Biochemist: The target is a bacterial CdaR GGDEF-like domain-containing protein: MGRFTTRRRRATTDGPETRRELSSQLRAALPPRFEAVGEALVSGSGTVPACEVAGALLARDGLSLEEALDRLSTTTRLVLDTDPAFTDTRALTVAWSEAVLGYLHGLSCDDPLTGLASLAHLRSRVSDAYRGEDRTGASVSESHALVVVAAPPWPDAASGSDDVLTRAMRTAQLGDTARSVFPGTETIGHVAPGRVVVLAGRDDRIGRRVGLLRRMLDGDAHPHVRVWIEGLPESDEAAGRLLDELARV

The starting minibinder is: MKSKNEEKVEEFKELLKKKLKEKGFDPDDIEKLIEIIERNEGDPDKAFDAIIEFLKRAGVLSPEIVRLLIEFEDEDLIKAIIEVLEEILE

Predicted structure:
Amino acid sequence: MGRFTTRRRRATTDGPETRRELSSQLRAALPPRFEAVGEALVSGSGTVPACEVAGALLARDGLSLEEALDRLSTTTRLVLDTDPAFTDTRALTVAWSEAVLGYLHGLSCDDPLTGLASLAHLRSRVSDAYRGEDRTGASVSESHALVVVAAPPWPDAASGSDDVLTRAMRTAQLGDTARSVFPGTETIGHVAPGRVVVLAGRDDRIGRRVGLLRRMLDGDAHPHVRVWIEGLPESDEAAGRLLDELARV
Amino acid sequence: MKSKNEEKVEEFKELLKKKLKEKGFDPDDIEKLIEIIERNEGDPDKAFDAIIEFLKRAGVLSPEIVRLLIEFEDEDLIKAIIEVLEEILE
């Protein structure tokens, strides 16, 4: 640095005074969930905890680790014109992984009221309904329906473990959303990757529940998810074939 | 003498107000939502879509809110939500 140009730049004041707030234009350009990371990058402090929060939130949003790291890279390049620091990358990765594994452990391990049934379990509950027709006097085809939630096939990705975890998490999130809409005794089964089926009673609110479920699932995390009501046939045998057809992706 | 439905509508309004105050809100986002609802007055489905998107982004779609959303028709809910949003802006 030259003598005259150095005198025009006050080195002691440039450091504190060159620290900048995130502009509204830049804030609008950041990927979703990265506003706090952007602020931390600008201020030069708190990037690790901000990345931890972002990683956990992105896991709950259903993003793969690769997508989450892409957003971190985009954010860091927008704010600092550099690649992310290893410590920030590590923080986001660990938080994402812990959130996914914790979520999946909560579903699989030990809460039968919040867990999803297997196809075999759902099939058994459907058969129970048909066996109960004589005692209830009500036809299953009139008293029950299947509510189907189907995501399109997710793109084939490398066979990395995070892609498997992301697919499991996304299927579980479809089921969790279905449980919030069908919180009672309805059996909710995961019958295939990205496909969840609810054995629901036909009350006067079933159309309302399906409409709300459809709206809750519409968005970036679950693009192009379809939700519909599938009628149950007159016989248990035909219902089994219907469930097998719904399980074929 | 309040009907069962009117009591449930008031329960929904109070819970929604509480959740929005707890989570915080941007008055500009609320004004934009009200404009969208008014612009789509003849199309309750579009108004309700905008409402659900707002509630998702605000983080207020708790199990209690979802249960109450199931119990009402779209038009009754839209009216109640407008009342809450206008009250919060005051």

Structural biologist: Every structure and binding outcome here is computed, not measured.

Biochemist: Binder F48, on helix 3, rests against target R215, while E71 and F72 form backbone hydrogen bonds with target R205 and R208. Would F48V, E71M and F72Y make the binder better?

Structural biologist: Probably not; predicted binding is worse. V48 loses its contact, M71 keeps its bond, and Y72 only grazes target R208. Valine may be too short, though the lost bond at 72 could also matter. The start remains our baseline.

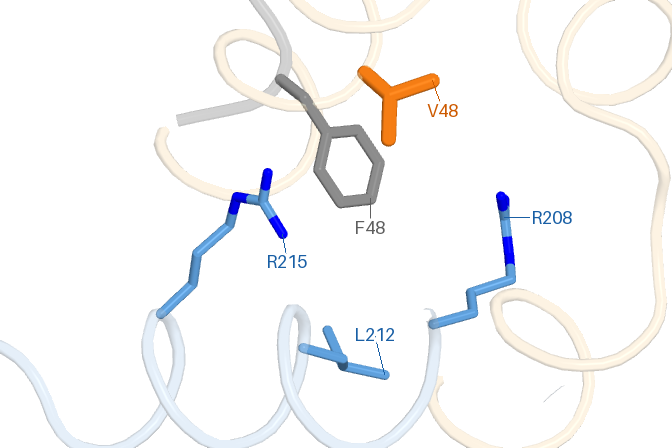
F48V beside target R208, L212 and R215, with the old side chain gray, the new one orange and target residues blue. These views use one predicted model apiece and draw its polar contacts as dashes; some don't hold up in repeat predictions, and the text doesn't count them.

Biochemist: Binder R39, on helix 2, has no lasting contact; I52, on helix 3, lies against target L212 and R215. True or false: R39A with I52V changes binding very little.

Structural biologist: False; predicted binding improves, making this the baseline. V52 keeps both partners, but the binder shifts: D45 and F48 move to target R208, and E53 replaces D45 and D49 in pairing with target R215. The smaller valine may let the helix settle differently, though neither mutation is isolated.

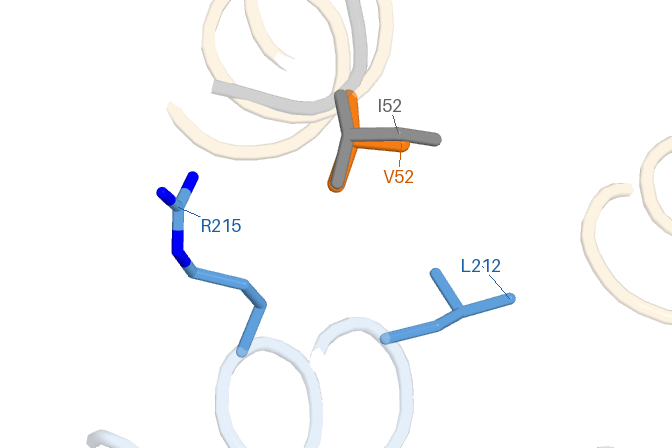
I52V beside target L212 and R215, with the old binder overlaid on the new pose.

Biochemist: Binder R57, on helix 3, makes no consistent contact. What does R57K do to affinity?

Structural biologist: It leaves predicted affinity alone, so the baseline stays. Lysine keeps the charge and likewise finds no partner.

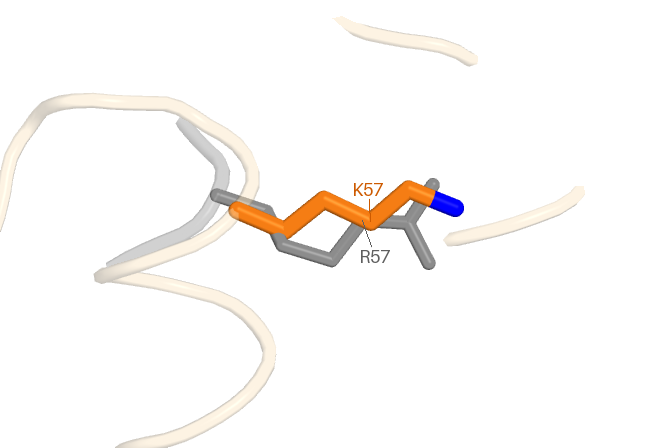
R57K, with no target residue close enough to draw.

Biochemist: Binder D45 pairs with target R208, and V52 touches target L212 and R215. On helix 4, V66 nestles against target S180, V181, L212 and M216. Evaluate D45Y, V52E and V66H together.

Structural biologist: Predicted affinity decreases sharply, and the variant is dropped. It has no reliable placement, so its contacts are unknown. Putting charged or polar groups against a largely hydrophobic patch is a plausible cause.

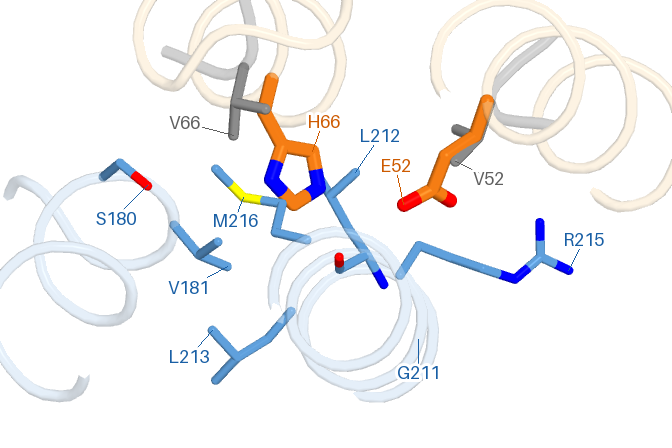
V66H and V52E overlaid on the earlier pose, beside target S180, V181, G211, L212, L213, R215 and M216.

Biochemist: Binder I81, on helix 5, has no regular target partner. Does the I81V variant bind more tightly than the baseline?

Structural biologist: No, modelled binding is essentially unchanged, and I81 stays. Valine has no partner either. Elsewhere, binder K56 gains contact with target D218 while binder P63 loses target M216, apparently to little net effect.

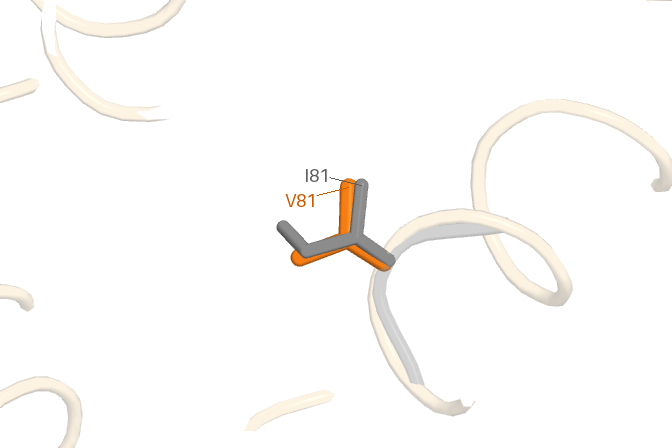
I81V, with the old binder overlaid on the new pose and no target residue nearby.

Biochemist: Binder F48 now leans on target R208. Is F48M better, worse or the same?

Structural biologist: Better in the predictions, and it becomes the baseline. The binder shifts, placing M48 against target R215, which regains salt bridges with binder D45 and D49 and releases E53. Binder V52 also reaches target M216, while D45 leaves target R208 and L61 leaves target L212. Long, flexible methionine probably fits along the arginine where valine could not reach.

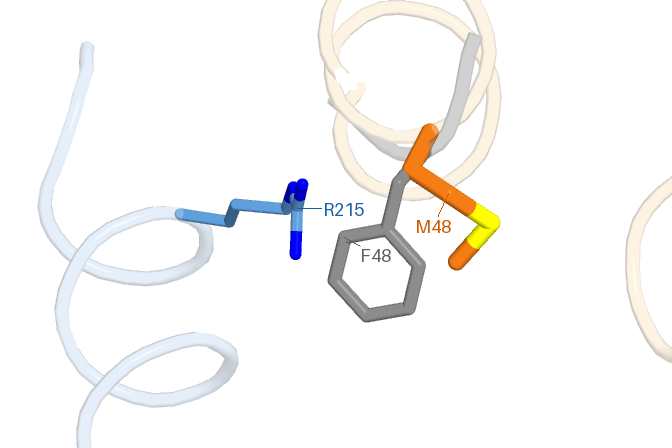
F48M beside target R215, with the old binder overlaid on the new pose.

Biochemist: Binder D49 pairs with target R215. On helix 5, D74 pairs with target R208, which L77 brushes. Would D49E, D74Q and L77Y improve the binder?

Structural biologist: Probably not; predicted binding is far worse, so the baseline holds. No dependable arrangement emerges. Glutamine removes a charge facing target R208, which may hurt, but the longer acid or bulky tyrosine could contribute.

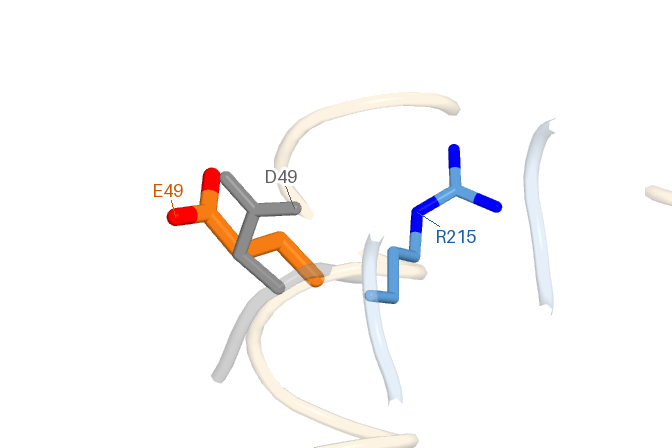
D49E beside target R215.

Biochemist: Binder R57 now sits near the similarly charged target R33, while E75, on helix 5, lacks a partner. True or false: R57K with E75A changes binding very little.

Structural biologist: True, as predicted, and neither is kept. Neither new residue holds a contact, so that potential repulsion seems unimportant.

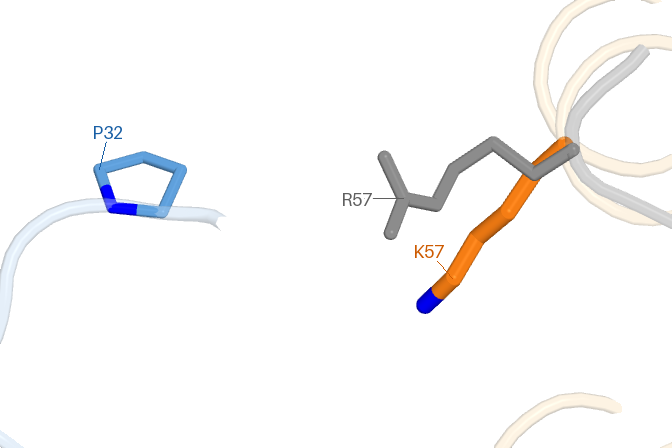
R57K beside target P32.

Biochemist: Binder K4 and K19, on helix 1, have no stable contacts; loop residue F72 makes a backbone hydrogen bond with target R208. What do K4R, K19E and F72L do to affinity?

Structural biologist: They raise predicted affinity, and all three enter the baseline. L72 keeps the bond, while R4 and E19 remain unengaged. The contacts don't explain the gain.

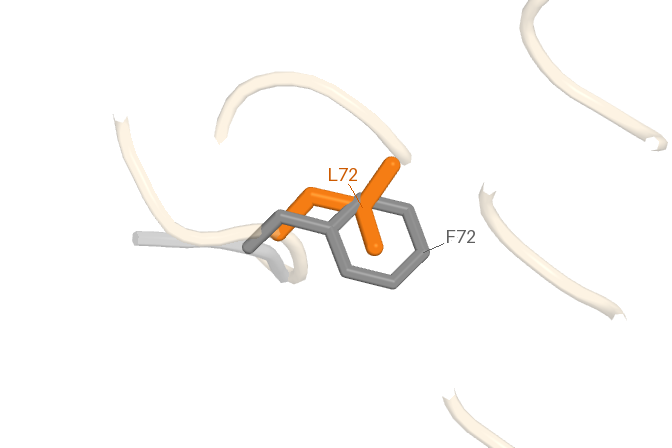
F72L, with no target residue close enough to draw.

Biochemist: Binder D45 and D49 pair with target R215, and V52 sits against target L212, R215 and M216. Evaluate D45E, D49W and V52W.

Structural biologist: Expected affinity decreases greatly, and the baseline stands. The binder cannot be placed with confidence. Two tryptophans may crowd helix 3 away from the target, and one also removes an acid.

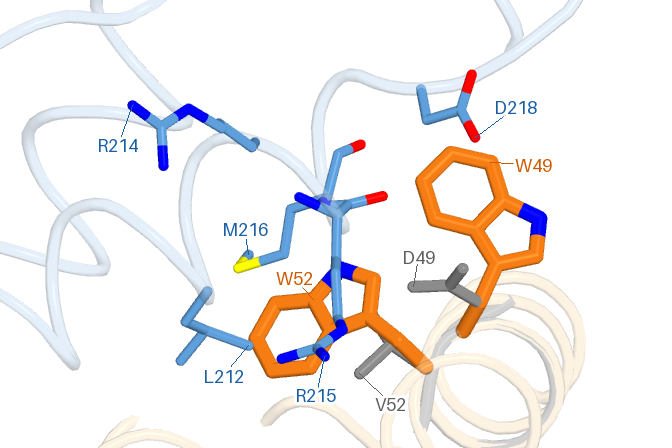
V52W and D49W overlaid on the earlier pose, beside target L212, R214, R215, M216 and D218.

Biochemist: Neither binder P44, on helix 3, nor I81 consistently touches the target. Does the variant with P44D and I81V bind more tightly?

Structural biologist: No, computed binding is essentially unchanged, probably because both positions stay out of contact. Neither mutation carries forward.

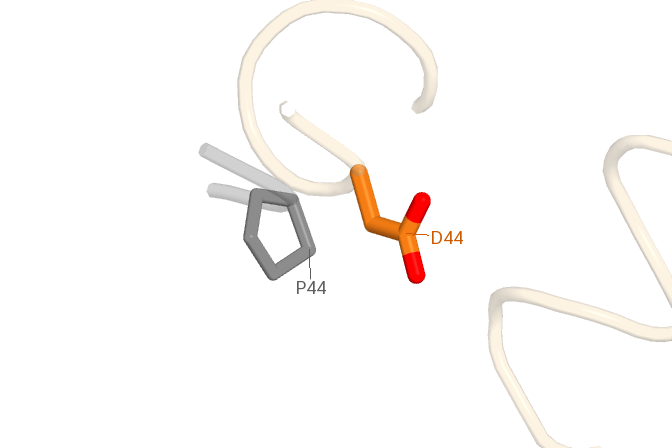
P44D, with no target residue close enough to draw.

Biochemist: Binder D45 forms a salt bridge with target R215; nearby A47 has no partner. Is D45S with A47S better, worse or the same?

Structural biologist: The same, by prediction, so the baseline remains. S47 stays unengaged, while S45 hydrogen-bonds to target R215. A neutral polar group apparently suffices there.

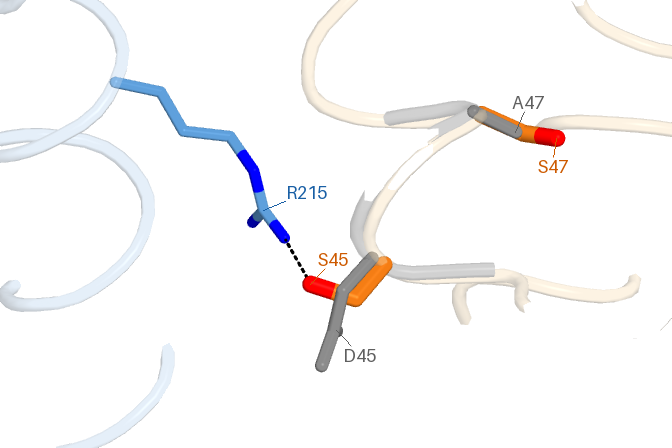
D45S and A47S beside target R215.

Biochemist: Binder I36, on helix 2, lacks target contacts, D45 pairs with target R215, and L77 skims target R208. Would I36A, D45S and L77I make the binder better?

Structural biologist: Probably not; predicted binding looks unchanged, and none is retained. S45 hydrogen-bonds to target R215, including through backbone, perhaps replacing the salt bridge. I77 still skims target R208, and A36 makes no contact.

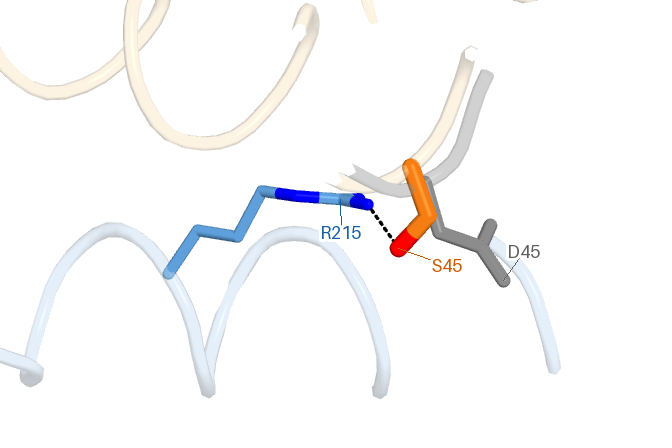
D45S beside target R215.

Biochemist: Binder V52 touches target L212, R215 and M216, and R57 grazes target R33. On helix 4, I70 fits against target V181, R205, R209 and L212, with a backbone bond to R208. True or false: V52L, R57E and I70W change binding very little.

Structural biologist: False; predicted binding deteriorates severely, and the variant is dropped. W70 adds contacts with target R205 and R208 but loses V181. Binder L52 and L61 lose target M216, K56 loses its bond to target D218, and E57 has no partner, although D74 gains a salt bridge with target R215. The replacements at 52 and 70 probably disturb the hydrophobic fit.

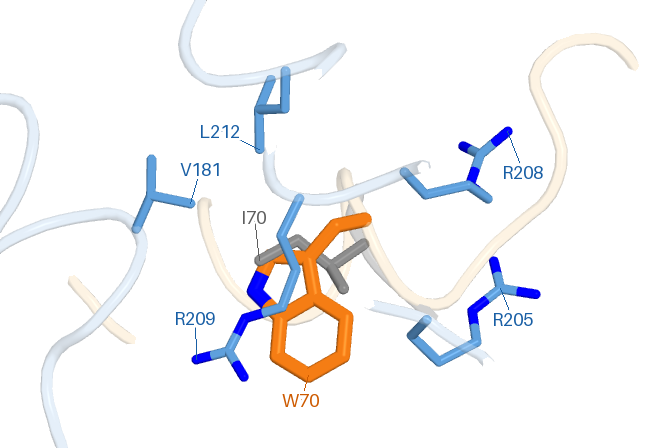
I70W beside target V181, R205, R208, R209 and L212.

Biochemist: Binder D49 pairs with target R215, E71 has a backbone bond with target R205, and L77 brushes target R208. Do D49L, E71Q and L77R give tighter binding?

Structural biologist: No; predicted binding is much weaker, with no trustworthy placement, so the baseline stays. Removing two acids and adding an arginine plausibly clashes with this arginine-rich surface.

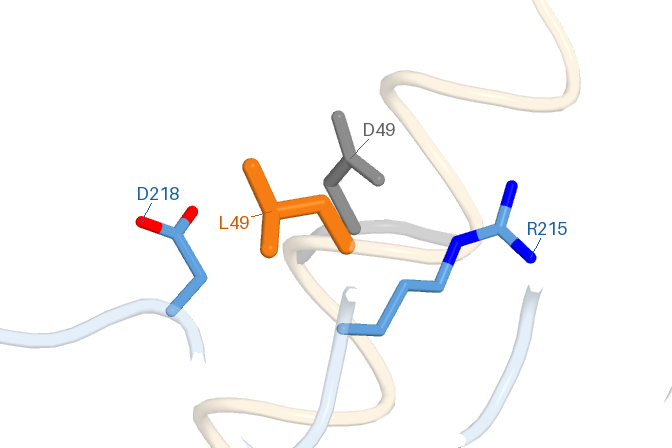
D49L overlaid on the earlier pose, beside target R215 and D218.

Biochemist: Which design is best overall?

Structural biologist: The one carrying K4R, K19E, R39A, F48M, I52V and F72L. It has a confidently modelled interface and is predicted to bind far better than the start: MKSRNEEKVEEFKELLKKELKEKGFDPDDIEKLIEIIEANEGDPDKAMDAIVEFLKRAGVLSPEIVRLLIELEDEDLIKAIIEVLEEILE

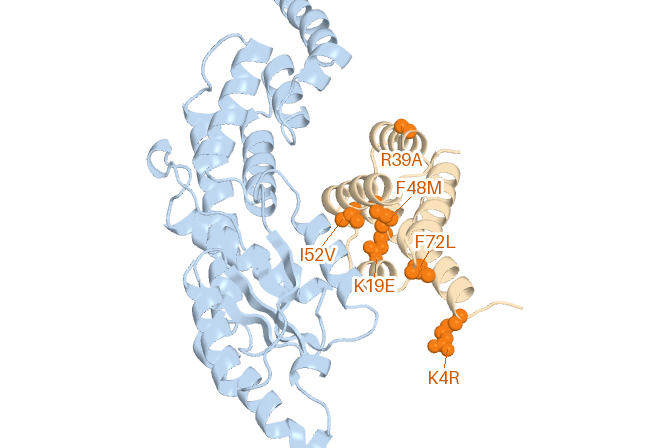
The final complex, with the target pale blue, the binder pale orange and side chains that differ from the start as orange spheres.

Biochemist: What does this target want from a binder?

Structural biologist: The predictions favor a hydrophobic centre bordered by acids. Binder V52, L61, V66, L69 and I70 cover target V181, L212 and M216 with aliphatic side chains, and methionine is preferred to phenylalanine at 48.

Binder D45 and D49 pair with target R215, E73 with target R205, and D74 with target R208, though serine also serves at 45. Binder residues 69 to 72 form backbone hydrogen bonds with target R205 and R208, while binder K56 bonds to the backbone of target M216 and D218.

The predictions argue against bulky or polar replacements at 52, 66 and 70, and against disturbing the aspartates at 49 and 74. Those warnings come from combined mutations, so each position's share remains uncertain.